# Nanobody mutants at the acylphosphatase interface

The target was acylphosphatase from *Thermoplasma volcanium*.

Target sequence: MLTTRRVRFYGRVQGINFRSNTLVKALELGVKGWIKNLPDGSVEALFSGESEQIEKLISYCVSNMPYAEVKRYDVYIEPYTEFQDFQIKR

Starting nanobody sequence: QVQLVESGGGLVQPGGSLRLSCAASGFTFSDYLMIWVRQAPGKGPEWIAFIFEDVSSNRDDSTKGRFTISRDNAKNTLYLQMTSLKPEDTALYYCARFDVESGHVDYRGPGTQVTVSS

The predicted pose of the binder on its target:
């Protein structure tokens, strides 16, 4: 099932290559969209693709990300949007 | 000017090994995600593996365990170590530069031919 999910990650998530590691994992899983740091220290991402692959990507970000400590995260389901690839936004 | 130049291809028998190199110049090599792509005649391009910073991944299931991507930032060189080569690995192999901020490949090399045949 194709879906689009907006995710906001809170905790120790900036300054530790969170976005870079997410990009590599997203490309590996075939998940598209974007990820960016927000001024409040959180990380926001939009993940679009197969639901199972998005779940694997979120699990990686929360539980297997080197040096990160995700204290909480929010997930919002959005209407499916197709992207060409995955970007790191500034 | 950005340049990517591949080498190390050739004719090899099934079960053999090759090491491909991609020499990069004209940009800060360490800042970019780099990709090995192959394209067989009559087929579309296939992303084999990619590397960003010190993290790598093999996207192509058929080459997992046989092909290993690496980079040497001091030499501005990307590598693909290929082992247990099969006839279906026959293709043009090229490296590509992926711009993580634009989200796409913006440069590729001319490629090096790998031919696996008895």
């Amino acid at each position: 099932m194709l879906t689009t999910r907006r995710v906001r990650f809170y905790g120790r998530v900036q300054g530790i290559n969170f976005r870079s590691n997410t990009l590599v994992k997203a490309l590996e899983l075939g998940v598209k969209g974007w990820i960016k740091n927000l001024p409040d220290g959180s990380v926001e991402a939009l993940f679009s693709g197969e639901s199972e692959q998005i779940e694997k990507l979120i699990s990686y970000c929360v539980s297997n990300m080197p040096y990160a400590e995700v204290k909480r995260y929010d997930v919002y389901i959005e209407p499916y949007t197709e992207f060409q690839d995955f970007q790191i936004k500034r | 000017q950005v340049q990517l130049v591949e080498s190390g291809g050739g004719l090899v028998q099934p079960g053999g090994s090759l090491r491909l190199s991609c020499a990069a110049s004209g940009f800060t090599f360490s800042d970019y995600l780099m990709i090995w792509v192959r394209q067989a005649p009559g087929k579309g391009p296939e992303w084999i593996a990619f590397i960003f910073e010190d993290v790598s991944s093999n996207r192509d299931d058929s080459t997992k365990g046989r092909f290993t991507i690496s980079r040497d930032n001091a030499k501005n060189t990307l590598y693909l170590q290929m082992t247990s080569l099969k006839p279906e690995d026959t293709a043009l192999y090229y490296c590509a530069r992926f711009d993580v901020e634009s989200g796409h490949v913006d440069y590729r090399g001319p490629g090096t031919q790998v031919t696996v045949s008895s």

All structures and binding outcomes described here were computed, and none rests on an experimental measurement.

## The CDR2 and CDR3 contact patches

According to the model, the nanobody mutation Phe50Trp likely diminished binding greatly relative to the starting design. Phe50, in CDR2, had rested against Val24, Leu27 and Glu28 on a target helix. The mutant could not be placed reliably on the target, possibly because the larger indole ring did not fit there.

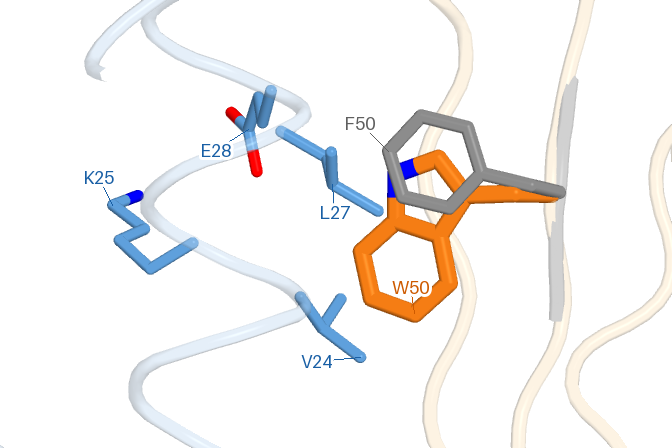
Phe50Trp laid onto the earlier pose, with the old side chain in gray, the new one in orange, and target Val24, Lys25, Leu27 and Glu28 in blue. Dashes in these pictures mark polar contacts in a single prediction; a bond that most other predictions lack is treated as absent in the text.

Set against the starting design, the Val100Leu mutant was predicted to be far inferior. In CDR3, Val100 had contacted target Leu23 and Ile88 and formed a backbone-to-backbone hydrogen bond with Ile88, a strand residue. Leucine gave no dependable bound structure. Both residues are hydrophobic, so valine's shorter, β-branched shape, which favors an extended backbone, may have mattered.

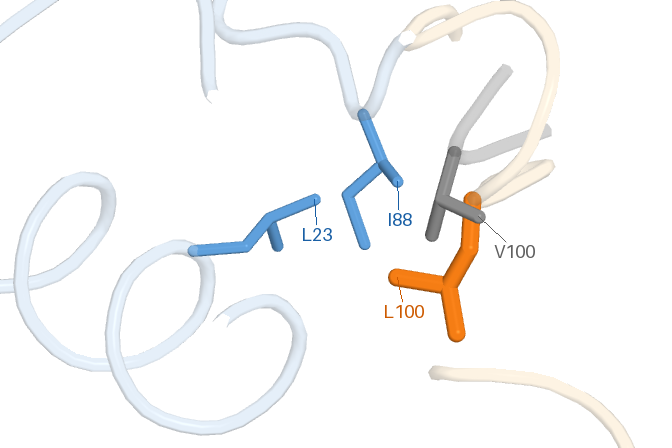
Val100Leu with target Leu23 and Ile88.

Ser57Ala was a predicted improvement on the starting design and became the current lead. Ser57 of CDR2 had both touched and hydrogen-bonded to target Glu28, whereas alanine kept only the packing contact. The hydrogen bond therefore appeared dispensable, although the contacts did not explain the gain.

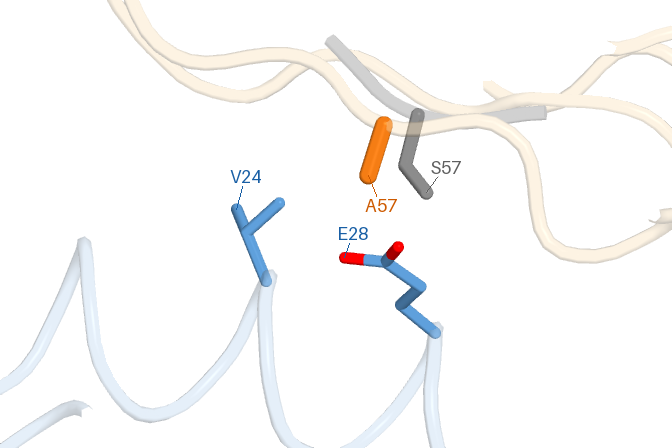
Ser57Ala with target Val24 and Glu28.

The Phe50Tyr mutant was expected to lose much of the current lead's affinity. In that lead, Phe50 lay against target Leu27 and Glu28, and adding a hydroxyl left the binding mode unresolved. The site may have had little tolerance for a longer, more polar ring.

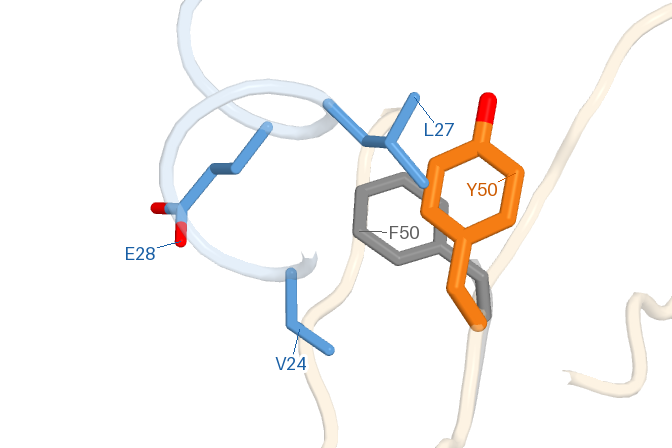
Phe50Tyr with target Val24, Leu27 and Glu28.

After Gly103Ile, modelled binding moved sharply downward from the current lead. Gly103 of CDR3 had only grazed target Asp85, Phe86 and Gln87, yet isoleucine yielded no convincing complex. Glycine may have allowed a close approach or a loop conformation that a bulky residue could not.

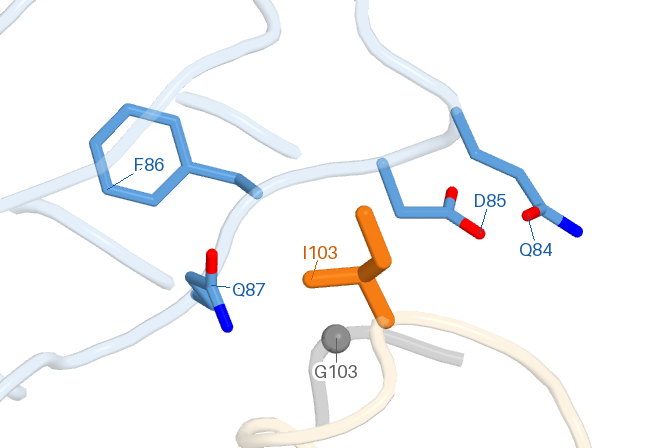
Gly103Ile laid onto the earlier pose, with target Gln84, Asp85, Phe86 and Gln87.

## CDR2 along the target helix

All told, the Phe50Leu mutant was predicted to bind more weakly than the current lead. Leucine produced no reliable arrangement to replace the ring's contacts with target Leu27 and Glu28. The loss was milder than with tryptophan or tyrosine, suggesting that a medium-sized hydrophobic group was a partial substitute.

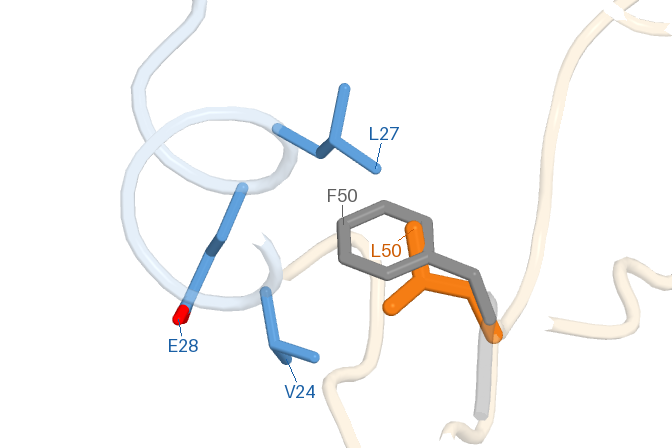
Phe50Leu with target Val24, Leu27 and Glu28.

The model indicated that Glu53Leu likely weakened binding severely compared with the current lead. Glu53 of the binder had hydrogen-bonded to target Ser20, and the mutant's position on the target was uncertain. A leucine side chain cannot form that bond, which plausibly contributed to the loss.

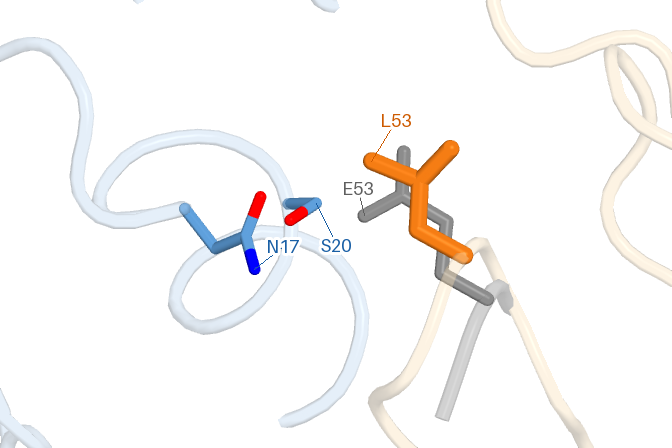
Glu53Leu with target Asn17 and Ser20.

When Phe50Arg was compared with the current lead, its computed binding was far inferior. No credible complex emerged once the ring beside target Leu27 and Glu28 was replaced. Arginine could in principle pair with that glutamate, but a flexible, charged chain apparently could not stand in for the ring's packing.

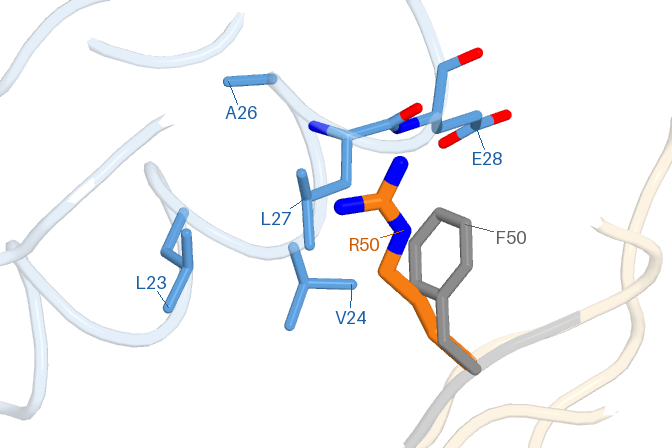
Phe50Arg laid onto the earlier pose, with target Leu23, Val24, Ala26, Leu27 and Glu28.

Phe50Val registered as a large predicted regression from the current lead. The model could not settle on a bound geometry, and valine was probably too short to cover target Leu27 and Glu28 as phenylalanine had. Hydrophobicity alone thus seemed insufficient here.

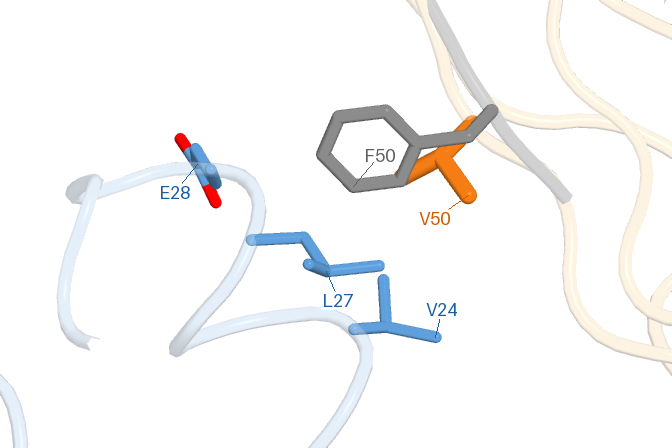
Phe50Val laid onto the earlier pose, with target Val24, Leu27 and Glu28.

## CDR3 beside the target strand

The Phe98Tyr mutant was expected to gain affinity and became the current lead, with Ser57Ala retained. Tyrosine preserved the contacts of binder Phe98 with target Leu27 and Asp85 and added a hydrogen bond to the backbone of target Phe86. The gain probably came from a hydroxyl that found a partner without disturbing the ring's packing.

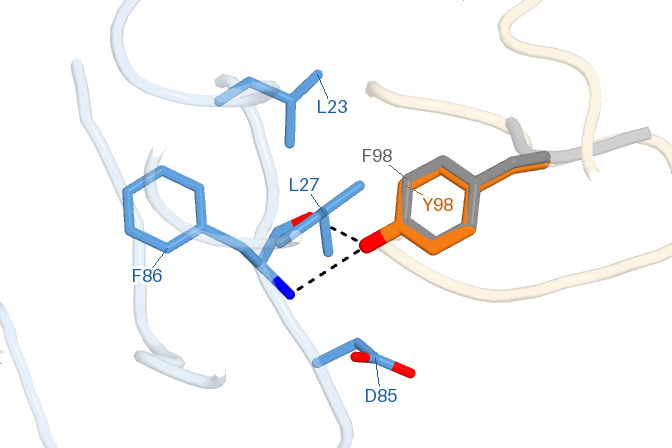
Phe98Tyr with target Leu23, Leu27, Asp85 and Phe86.

With Gly103Asn, predicted binding fell far below that of the current lead. Glycine's glancing contact with target Asp85, Phe86 and Gln87 gave way to a poorly defined complex. Polar asparagine fared like hydrophobic isoleucine, which pointed to a constraint on space or backbone shape.

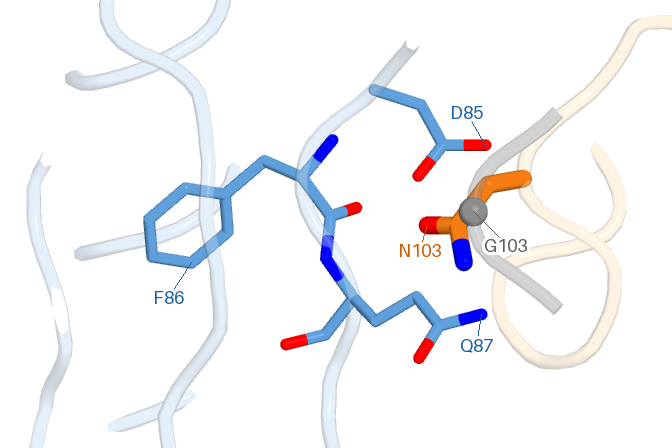
Gly103Asn with target Asp85, Phe86 and Gln87.

## The helix face and the target's C-terminus

Overall, the Phe52Gln mutant bound far more weakly than the current lead in the model. Phe52 of CDR2 had covered target Ser20, Leu23 and Val24, while glutamine reached only Val24. Losing a broad nonpolar surface across this turn of the helix was the likely cause.

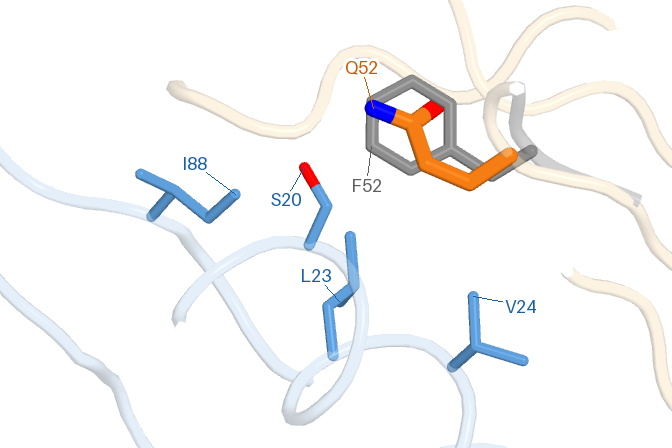
Phe52Gln with target Ser20, Leu23, Val24 and Ile88.

By the model's account, Glu101Asp likely had no effect on binding, and the current lead was kept. Glu101 of CDR3 had made a backbone hydrogen bond to target Gln87 and a salt bridge with target Arg90. Aspartate retained both and lost only the packing against Arg90, suggesting that the extra chain length contributed little.

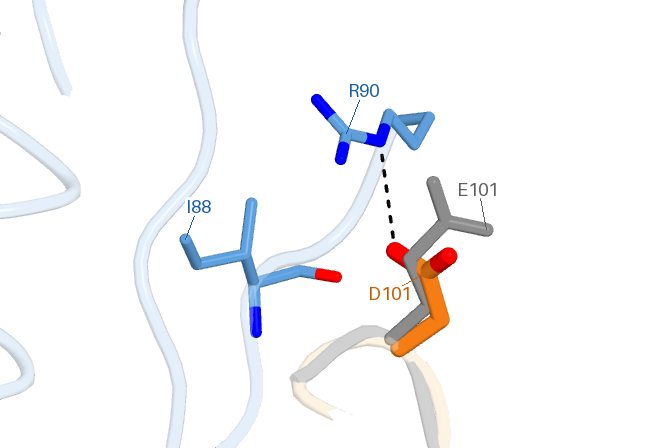
Glu101Asp with target Ile88 and Arg90.

Against the current lead, Val55Ile showed superior predicted binding, and it was carried forward with Ser57Ala + Phe98Tyr. Val55 of CDR2 had contacted only target Val24, whereas isoleucine also reached Ser20 and Asn21. One added carbon apparently filled space along the helix while preserving the β-branched shape.

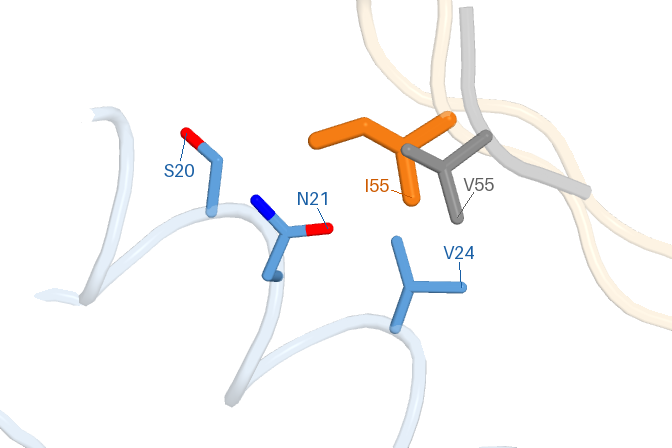
Val55Ile with target Ser20, Asn21 and Val24.

Phe50Tyr, now made in this new lead, was again expected to lose a great deal of affinity. Phe50 had lain against target Val24, Leu27 and Glu28. Tyrosine still packed against Val24 and Leu27 and formed hydrogen bonds to the backbone of Val24 and Glu28, but no longer packed against Glu28. These contacts did not readily explain so large a loss, although the new bonds may not have repaid the cost of burying the hydroxyl.

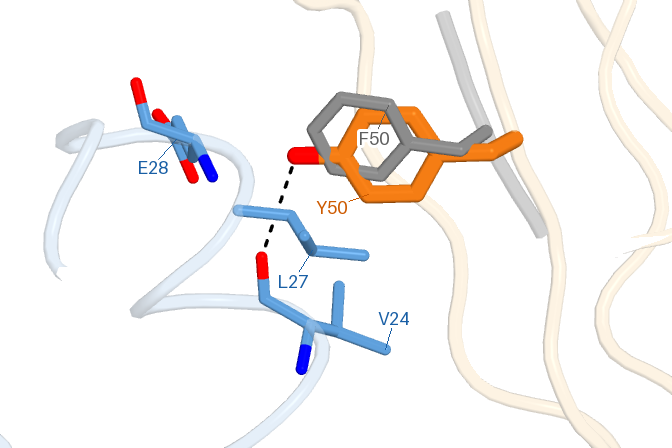
Phe50Tyr with target Val24, Leu27 and Glu28.

## Contacts around target Gln84 and Glu28

After His104Met, modelled binding moved neither up nor down, and the current lead stood. His104 of CDR3 had leaned on and hydrogen-bonded to Gln84 in a target loop, which methionine scarcely reached. That interaction therefore seemed to add little net stability.

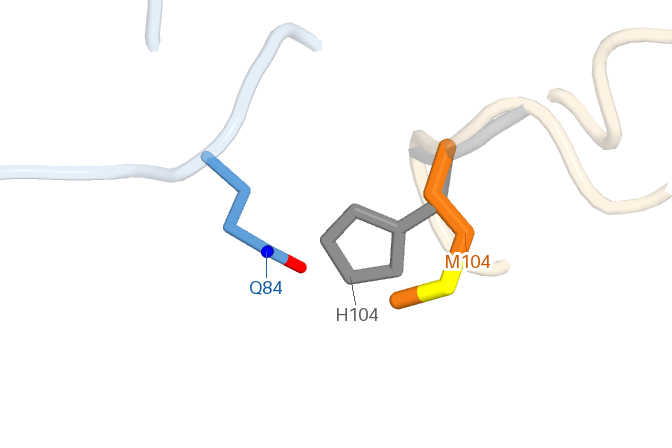
His104Met with target Gln84.

On balance, the Ala57Gly mutant was predicted to bind no differently from the current lead, so alanine was retained. Ala57 had packed against target Glu28, while glycine merely brushed Val24 and Glu28. Binder Asn58 gained a backbone hydrogen bond to Glu28 as binder Lys64 lost its salt bridge to it, and these changes may have offset each other.

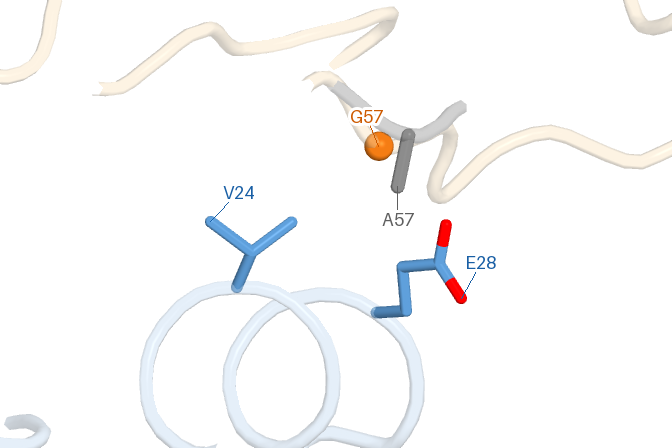
Ala57Gly with target Val24 and Glu28.

## The complete interface

The best design was Val55Ile + Ser57Ala + Phe98Tyr. It was predicted to bind far better than the starting nanobody, and its interface was modelled with moderate confidence.

Final sequence: QVQLVESGGGLVQPGGSLRLSCAASGFTFSDYLMIWVRQAPGKGPEWIAFIFEDISANRDDSTKGRFTISRDNAKNTLYLQMTSLKPEDTALYYCARYDVESGHVDYRGPGTQVTVSS

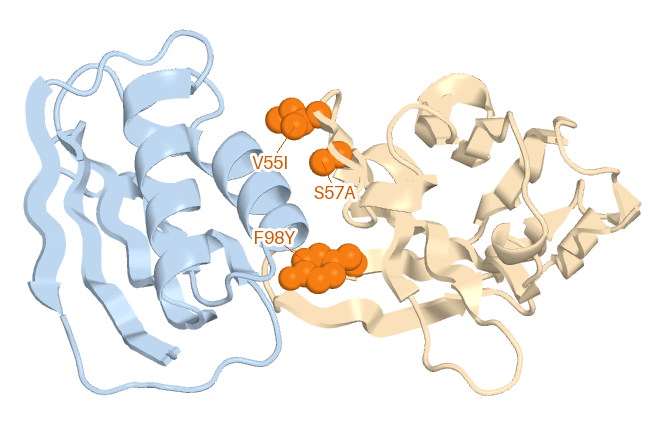
The whole final complex, with the target in pale blue, the binder in pale orange and the side chains that differ from the start as orange spheres.

Along the target helix, the predictions favored closely fitted nonpolar side chains in CDR2: Phe50 against target Val24, Leu27 and Glu28, Phe52 against Ser20 and Leu23, and Ile55 against Ser20, Asn21 and Val24. They also favored keeping binder Glu53, which had hydrogen-bonded to target Ser20 in an earlier lead, and a small residue without a hydroxyl at binder position 57.

Along the target strand, the predictions favored CDR3 residues that combined packing with hydrogen bonds to the target backbone, namely Tyr98 with target Phe86 and Val100 with target Ile88, together with glycine at binder position 103. Binder position 101 accepted either acidic residue, and position 104 accepted histidine or methionine.

The binder changes to avoid, on these predictions, were any of the tested replacements for Phe50, a polar amide at 52, leucine at 53 or 100, and added bulk at 103. A ring hydroxyl suited position 98 but not position 50, so an extra hydrogen bond was not in itself a sign of stronger predicted binding.